Antibody Fv design against a clostridial ribosomal protein domain

The site on this target, a ribosomal protein eL8/eL30/eS12/Gadd45 domain-containing protein from Clostridia, posed a mixed chemical problem: acidic side chains, hydrophobic helix surfaces and exposed backbone lay within one footprint. Covering such a surface means burying nonpolar groups without leaving polar ones unpaired. No binder was made or tested, so all structures and outcomes are computed predictions.

Target sequence: MENDKALSMLGICRRAGKLSCGHDAAQTAIKHGHAMLCLLSSDASERLCEEFERACSSEGRSVPLIKTGYTMQEIGHATSLRSAVLTVDDRGLASRIQTILNIAYGEDNV

Starting Fv: VH: QVQLVQSGAEVKKPGASVKVSCKAFGYTFTDFLIHWVRQAPGQGLEWVGWIKAYNGNTNYAQKFQGRVTMTRDTSISTAYMELSRLRSDDTAVYYCARANPFAPGMDIWGQGTMVTVSS VL: DIQMTQSPSSVSASVGDRVTIACRASESVVSFLNWYQQRPGKAPQLLIYAAKRLRSGVPSRFSGSGSGTDFTLTINSLQPEDFATYYCQQFSSSRPTFGGGTKLEIK

In silico complex, binder last:
């Protein structure tokens, strides 16, 4: 866990004040155009996942949505914020996280 | 070079156990999950389970609960899958595959280990 | 567990053709679906992550689409190396499941 670069980056986002955690905060960040990346815990409910897929792609928005392999407990341990959904609200930090992900995967092929 | 290298083919009798190894090279083993996926001759892919290399936590397909045990040894970057009480329909190629826990797709696969169960 | 159904089970096509392969989930998997290519005698290879994210190094003639329960893999301008079996796989639940596969054969 201590060597996990992606979880460590979430901790950095939290300390920088650039993480919106929980349903209402994440929805607000997305609706107002502050969210640059949306992340779901592995144990997020289907209803929550469907809701945020719609939110991230509605009304011309194209916020990247990632369902992670981390449980709410693992996220909570790394960030002190136990949440099933969160947004990264900084373009630079969101880009760093996506770069970690892009080492193994390419860009969306829309 | 990132790769997964599996142990060699096994021939077993019904009722025996088999333990397949999967050694990781070229990346930090504890940063990833290892999935186990099997493929019976001429058939499709079947997920067996995963192990989180960083903490040893596991999740098994319901079909294999009680018969499969997945472990790892972080000192030698190796994952193991043990399947007990073998029967003829366990005959398959068994693959290990790595996934990033942040975006779980199985991006690197081992070469496969043929396990044949026959009397 | 979530059941994944692929159609067709096999398809015969010529080099240069456009081929579409369908995958249906027994319940919504949102967009949490991967596609794999398996050439004869080889291990599977990840092709597309999360319905439409093309793995680095995969040719742009491959594309994925869909959400919820219905997904497609499309190959534009089929090449000889594309003759393989293709599998979808959901990761919406904690127990991933694969589709039955679609074998793409040369006509």
């Amino acid at each position: 866990m201590e060597n996990d670069k992606a979880l460590s980056m979430l901790g950095i986002c939290r300390r920088a004040g650039k993480l919106s955690c929980g349903h209402d905060a994440a929805q607000t960040a997305i609706k107002h155009g502050h969210a640059m990346l949306c992340l779901l815990s592995s144990d997020a409910s289907e209803r929550l996942c469907e809701e945020f897929e719609r939110a991230c792609s509605s009304e011309g928005r194209s916020v990247p949505l990632i369902k992670t392999g981390y449980t709410m407990q693992e996220i909570g341990h790394a960030t002190s914020l136990r949440s099933a959904v969160l947004t990264v609200d900084d373009r630079g930090l969101a880009s760093r996280i996506q770069t970690i992900l892009n080492i193994a995967y390419g860009e969306d092929n829309v | 070079q990132v790769q997964l290298v599996q142990s060699g083919a096994e021939v077993k009798k019904p009722g025996a156990s088999v333990k397949v190894s999967c050694k990781a090279f070229g990346y930090t083993f504890t940063d990833f999950l290892i999935h186990w996926v099997r493929q019976a001759p001429g058939q499709g892919l079947e997920w067996v389970g995963w192990i989180k290399a960083y903490n040893g936590n596991t999740n098994y397909a319901q079909k294999f609960q009680g018969r499969v045990t997945m472990t790892r040894d972080t000192s030698i970057s190796t994952a193991y899958m043990e399947l007990s009480r073998l029967r003829s329909d366990d005959t398959a190629v068994y693959y290990c595959a790595r996934a990033n826990p942040f975006a779980p797709g199985m991006d690197i696969w081992g070469q496969g280990t043929m396990v044949t169960v026959s009397s | 567990d979530i059941q994944m159904t692929q159609s067709p089970s096999s398809v015969s096509a010529s080099v240069g053709d456009r081929v579409t392969i369908a995958c249906r989930a027994s319940e919504s998997v949102v967009s949490f679906l991967n596609w794999y290519q398996q050439r004869p005698g080889k291990a599977p290879q990840l092709l597309i992550y999360a319905a439409k994210r093309l793995r680095s190094g995969v040719p742009s003639r491959f594309s994925g689409s869909g959400s919820g329960t219905d997904f497609t893999l499309t190959i534009n301008s089929l090449q000889p190396e594309d003759f393989a079996t293709y599998y979808c796989q959901q990761f919406s639940s904690s127990r991933p499941t694969f589709g039955g596969g679609t074998k793409l054969e040369i006509k």

Numbering is sequential along each chain and follows no antibody scheme.

In round 1, introducing heavy-chain N55D and light-chain S28E was predicted to weaken binding. Light-chain Ser28 had hydrogen-bonded to target Glu50, and heavy-chain Asn55 had grazed target Glu74. The variant could not be placed reliably, so repulsion between these glutamates and the new carboxylates was only a plausible explanation. The starting design remained the current lead.

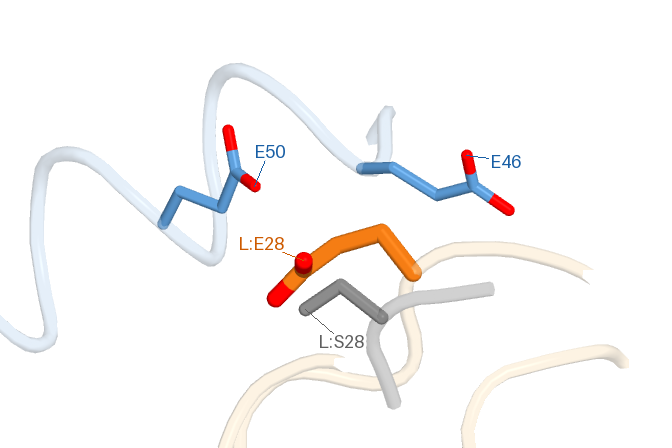
Light-chain S28E near target Glu46 and Glu50, with the old side chain gray, the new one orange and target residues blue. Only one of the repeated predictions is pictured each time, with dashes for its possible hydrogen bonds; the text goes by what most predictions agree on, which may be fewer bonds.

In round 2, heavy-chain L33F/Y54F greatly raised predicted affinity. Heavy-chain Phe33 lay against target Gly69 and Tyr70, where leucine had made no lasting contact. Heavy-chain Tyr54 had only skimmed the surface, whereas Phe54 met target Met1, Asp4, Leu7, Tyr70 and Glu74 and formed a backbone hydrogen bond with Glu2. The pose shifted, adding hydrogen bonds to the target's N-terminal backbone. Better aromatic burial probably helped, and both replacements were carried forward.

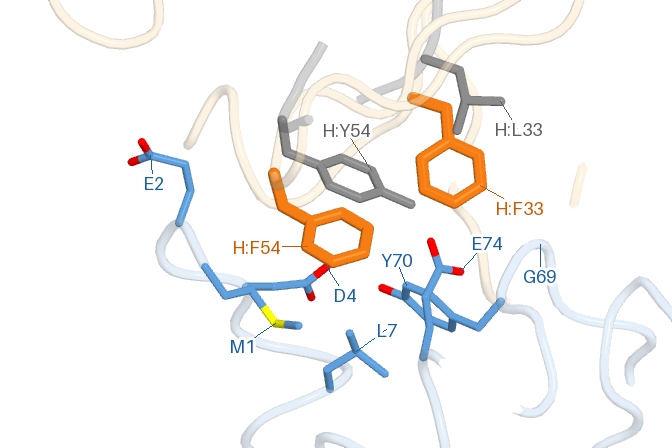
Heavy-chain L33F/Y54F with target Asp4, Leu7, Gly69, Tyr70 and Glu74.

For the round 3 variant, heavy-chain F102L with light-chain F91Y, computed affinity improved. Heavy-chain Leu102 kept contact with target Ala6, Thr68 and Ile97 but gave up Leu10 and Tyr70. Light-chain residue 91 only brushed target Lys67 with either ring. Leucine may have fitted the hydrophobic patch more comfortably, although the contacts did not explain the gain. Both replacements were kept.

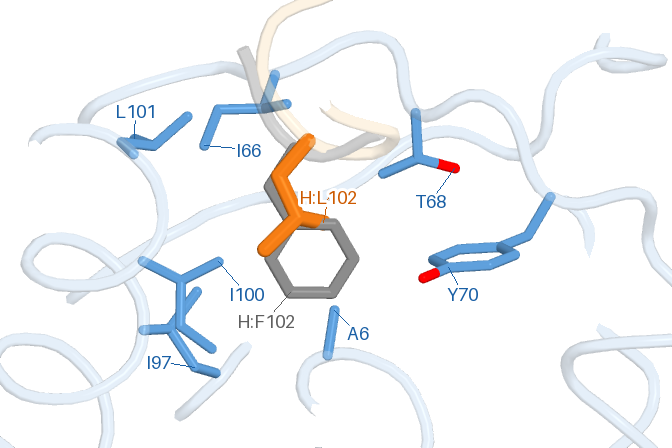
Heavy-chain F102L among target Ala6, Thr68, Tyr70 and Ile97.

The predicted effect of light-chain S31R/P96F, in round 4, was stronger binding. Light-chain Arg31 replaced serine's hydrogen bond to target Glu53 with packing and a salt bridge, a natural match for an acidic helix. Light-chain residue 96 had no persistent target contact before or after, though an indirect contribution remained possible. Both joined the current lead.

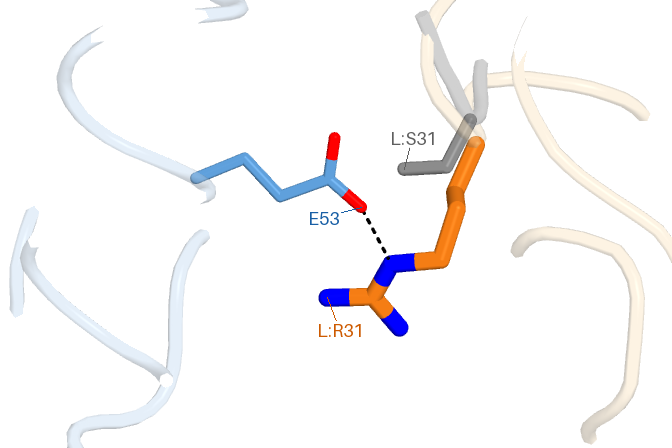
Light-chain S31R beside target Glu53.

In round 5, modelled binding after heavy-chain L102F and light-chain R31S was worse than that of the current lead. The salt bridge to target Glu53 reverted to a hydrogen bond, and light-chain Tyr91, which by now rested on target Lys67, lost that contact. Heavy-chain Phe102 reached more of the target, including Leu10 and Leu101, yet the pair lost ground. Either reversion could have been responsible.

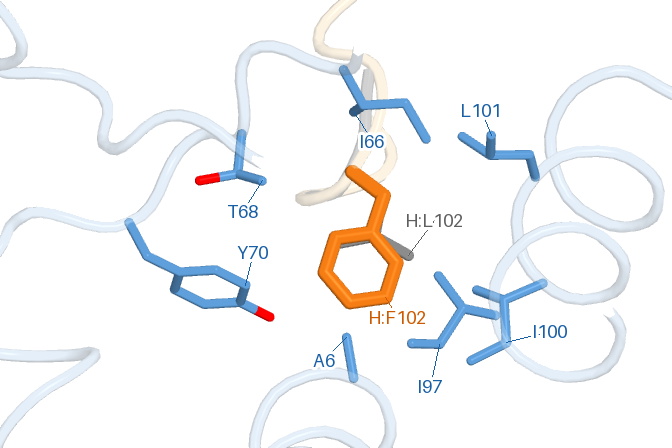
Heavy-chain L102F among target Ala6, Thr68, Ile97, Ile100 and Leu101.

For light-chain L54F/S94G in round 6, the predicted call was no real difference. Unlike the leucine, light-chain Phe54 engaged the target's tail, touching Asn109 and forming a backbone hydrogen bond with Gly106. Light-chain residue 94 stayed at the fringe of target Ser42. Contacts with a possibly mobile tail may have been worth little, and the current lead stood.

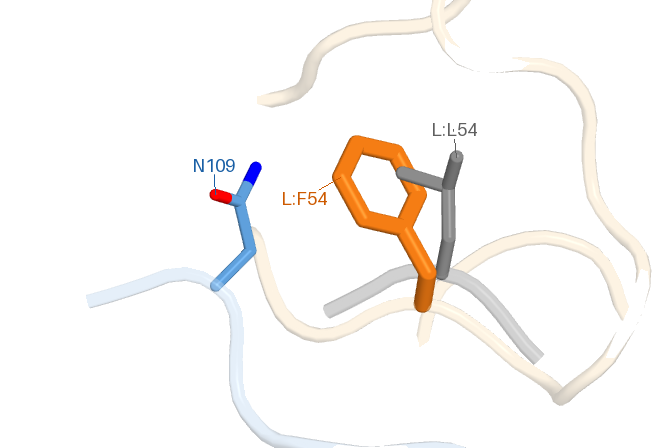
Light-chain L54F beside target Asn109.

With heavy-chain G105W and light-chain S94E introduced in round 7, binding was expected to stay about the same. Heavy-chain Trp105 exchanged glycine's backbone hydrogen bond to target Tyr105 for packing against it. Light-chain Glu94 gained a hydrogen bond to target Ser42 but approached the like charge of Asp43. Gains and costs may have cancelled, and neither replacement was kept.

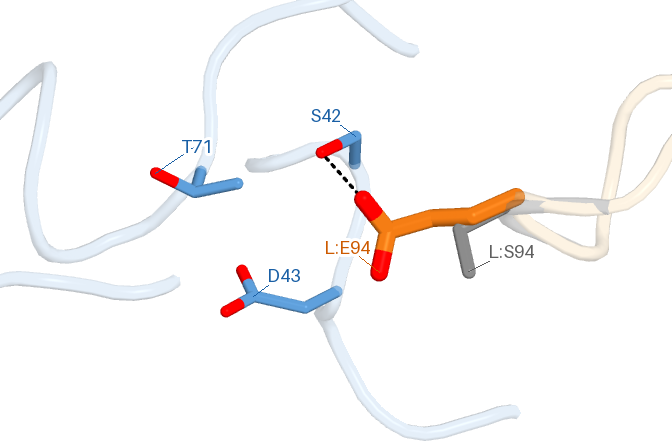
Light-chain S94E with target Ser42, Asp43 and Thr71.

Introducing heavy-chain W50H/F54I in round 8 lowered predicted affinity. Heavy-chain His50 lost tryptophan's contact with target Gly69, while Ile54 kept target Asn3 and Asp4 but no longer reached Leu7 or Tyr70. Heavy-chain Phe33 also came away from target Tyr70. The smaller side chains apparently covered this region less well, and they were dropped.

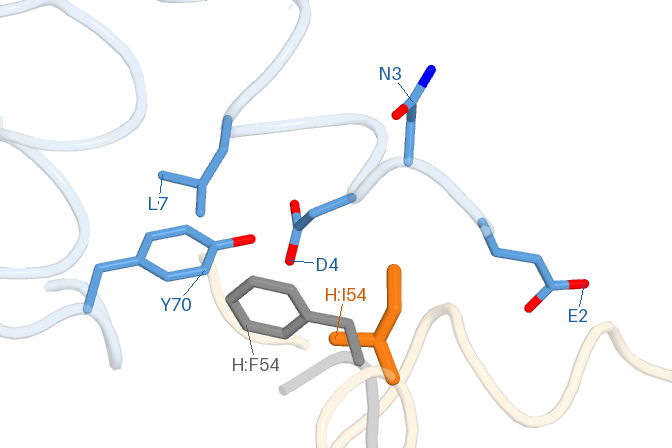
Heavy-chain F54I with target Asn3, Asp4, Leu7 and Tyr70.

For the heavy-chain P101I/G105N variant of round 9, computed affinity declined sharply. Heavy-chain Ile101 preserved proline's backbone hydrogen bond to target Gly69 and its contact with Tyr70, and heavy-chain Asn105 hydrogen-bonded to target Tyr105. However, heavy-chain Phe33, Trp50 and Phe54 each lost some packing. Proline restricts the backbone, so its removal may have unsettled the loop and its neighbours.

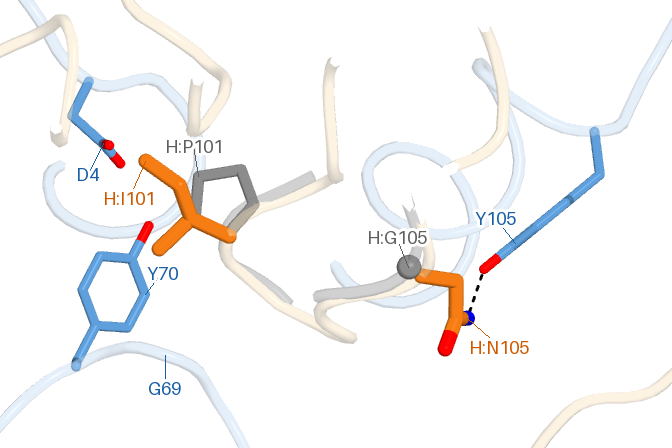
Heavy-chain P101I/G105N with target Asp4, Gly69, Tyr70 and Tyr105.

In round 10, the expected effect of heavy-chain P101W with light-chain V30S was much weaker binding. The pair removed the proline beside target Gly69 and Tyr70 and the valine lying across target Cys49, Glu50 and Glu53. No dependable pose emerged, so crowding by tryptophan and lost packing with serine remained conjectures.

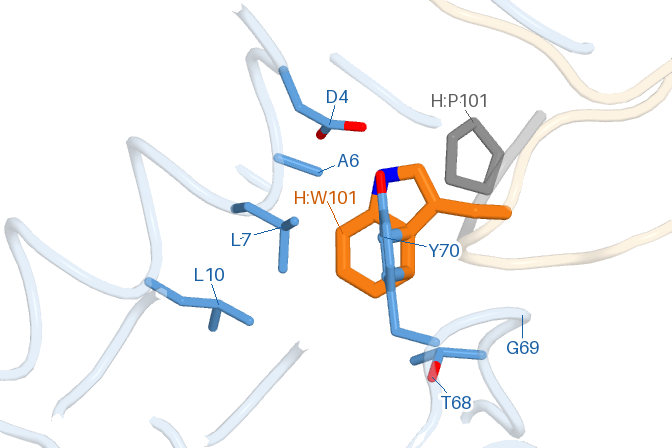
Heavy-chain P101W near target Leu7, Thr68, Gly69 and Tyr70.

Modelled binding after heavy-chain A103V and light-chain S28K, in round 11, was on par with that of the current lead. Heavy-chain Val103 reproduced alanine's contacts with target Leu101 and Tyr105. Light-chain Lys28 formed a salt bridge with target Glu50 but gave up hydrogen bonds to Glu46 and Glu50, perhaps an even trade. Neither replacement was retained.

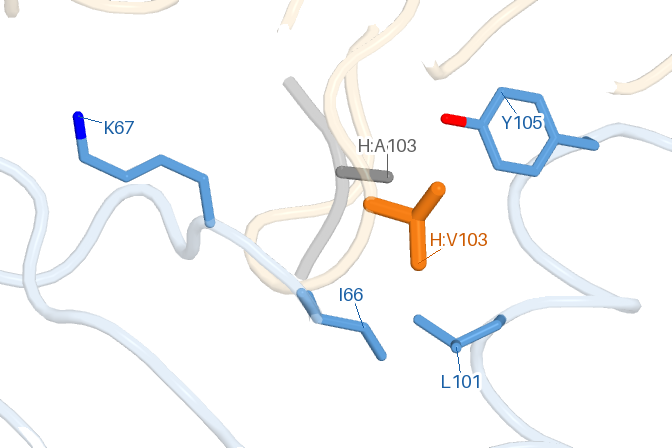
Heavy-chain A103V with target Ile66, Lys67, Leu101 and Tyr105.

For heavy-chain F54Y/L102F in round 12, the predicted call was worse binding. Heavy-chain Tyr54 hydrogen-bonded to target Glu74 but lost Asn3 and Tyr70, and heavy-chain Trp50 left target Gly69. Heavy-chain Phe102 again touched more of the hydrophobic patch than leucine. The result agreed with rounds 3 and 5 in suggesting a preference for leucine, although that position never changed alone.

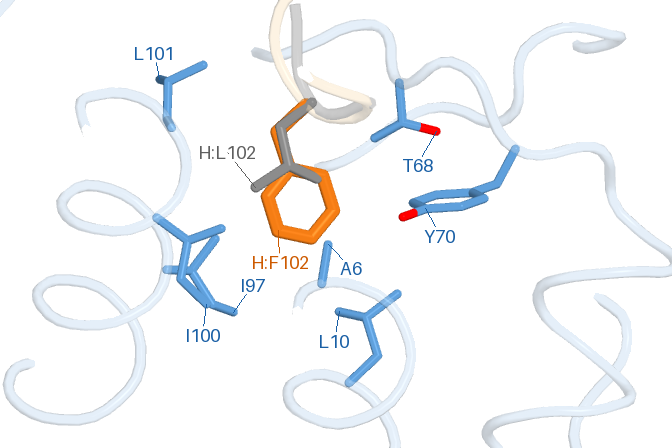
Heavy-chain L102F with target Ala6, Leu10, Tyr70, Ile97 and Ile100.

When heavy-chain G105F and light-chain S92N were introduced in round 13, binding was predicted to weaken. Heavy-chain Phe105 lost the backbone hydrogen bond to target Tyr105 and, unlike the earlier tryptophan, found no packing in return. Light-chain Asn92 kept its backbone bond to target Lys67 and added another hydrogen bond, but neighbouring light-chain Tyr91 slipped off that lysine. The losses presumably outweighed the new bond.

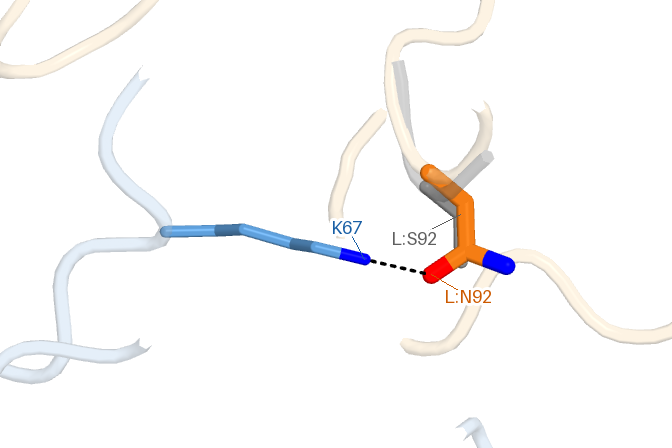
Light-chain S92N beside target Lys67.

Introducing heavy-chain N100D and light-chain Y91K in round 14 greatly lowered computed affinity. Heavy-chain Asn100 had hydrogen-bonded to the backbone of target Ile100 and rested on Ala104. Aspartate, whose charged side chain cannot donate a hydrogen bond, made only glancing contact. Light-chain Lys91 bonded to the backbone of target Lys67 but sacrificed the aromatic packing. Placing either new charge in the interface may have been costly.

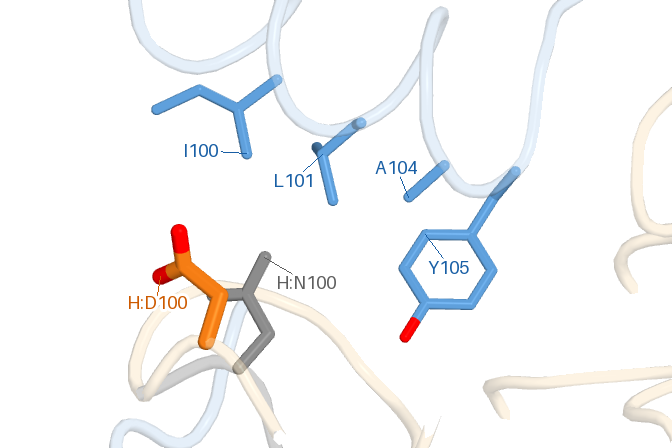
Heavy-chain N100D with target Ile100, Leu101, Ala104 and Tyr105.

For the round 15 variant, heavy-chain P101M with light-chain V30Y, predicted affinity declined steeply. Heavy-chain Met101 retained proline's contacts, yet heavy-chain Phe33, Trp50 and Phe54 lost the same packing as in round 9. Light-chain Tyr30 engaged target Glu46 but left Glu53. Every variant lacking the proline had fared far worse, which suggested a role in loop shape, though each carried a second replacement.

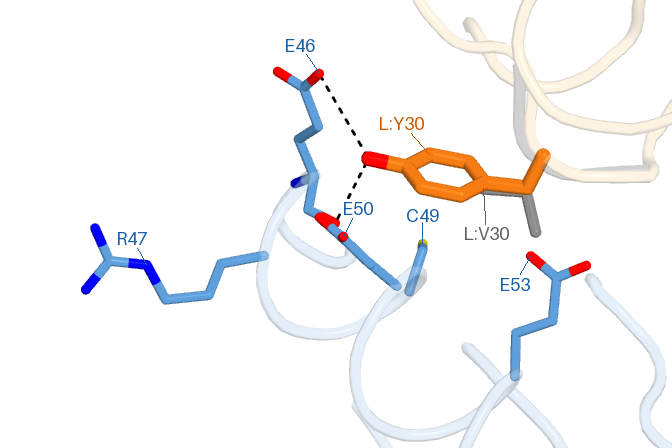
Light-chain V30Y with target Glu46, Cys49, Glu50 and Glu53.

The best design overall was the lead from round 4, carrying heavy-chain L33F/Y54F/F102L and light-chain S31R/F91Y/P96F. It was predicted to bind far better than the start, and its interface was modelled with confidence.

Final Fv: VH: QVQLVQSGAEVKKPGASVKVSCKAFGYTFTDFFIHWVRQAPGQGLEWVGWIKAFNGNTNYAQKFQGRVTMTRDTSISTAYMELSRLRSDDTAVYYCARANPLAPGMDIWGQGTMVTVSS VL: DIQMTQSPSSVSASVGDRVTIACRASESVVRFLNWYQQRPGKAPQLLIYAAKRLRSGVPSRFSGSGSGTDFTLTINSLQPEDFATYYCQQYSSSRFTFGGGTKLEIK

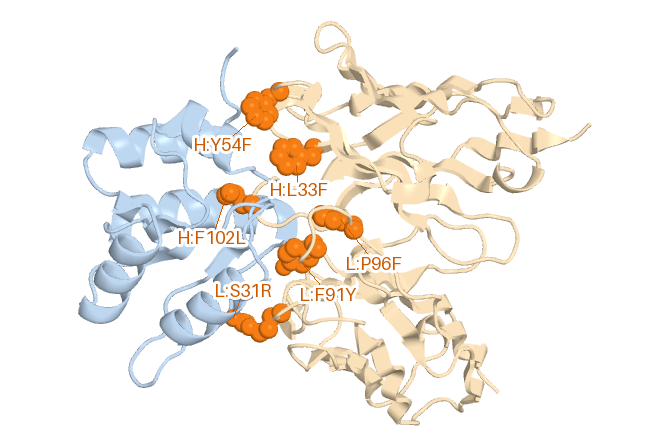
The final complex, with the target pale blue, the binder pale orange and side chains that differ from the start as orange spheres.

Because replacements came in pairs, preferences at single positions remained inferences. On the heavy chain, the predictions favored aromatic cover from Phe33, Trp50 and Phe54 over target Gly69, Tyr70 and the N-terminal segment, with heavy-chain Lys52 paired to target Glu74. In the third heavy-chain loop they favored a hydrogen-bond donor at Asn100, a rigid Pro101, a medium-sized aliphatic Leu102, and backbone bonds from Ala103 and Gly105 to target Tyr105.

On the light chain, they favored a compact Val30 and a positive Arg31 against the acidic helix, with serine or lysine at position 28, and Phe32, Tyr91 and the Ser92 backbone around target Lys67. They argued against acids facing target Glu50 or Glu74, charges at heavy-chain 100 or light-chain 91, smaller side chains at heavy-chain 50 and 54, and especially the loss of heavy-chain Pro101. Extra bulk or extra contacts alone did not reliably improve predicted binding.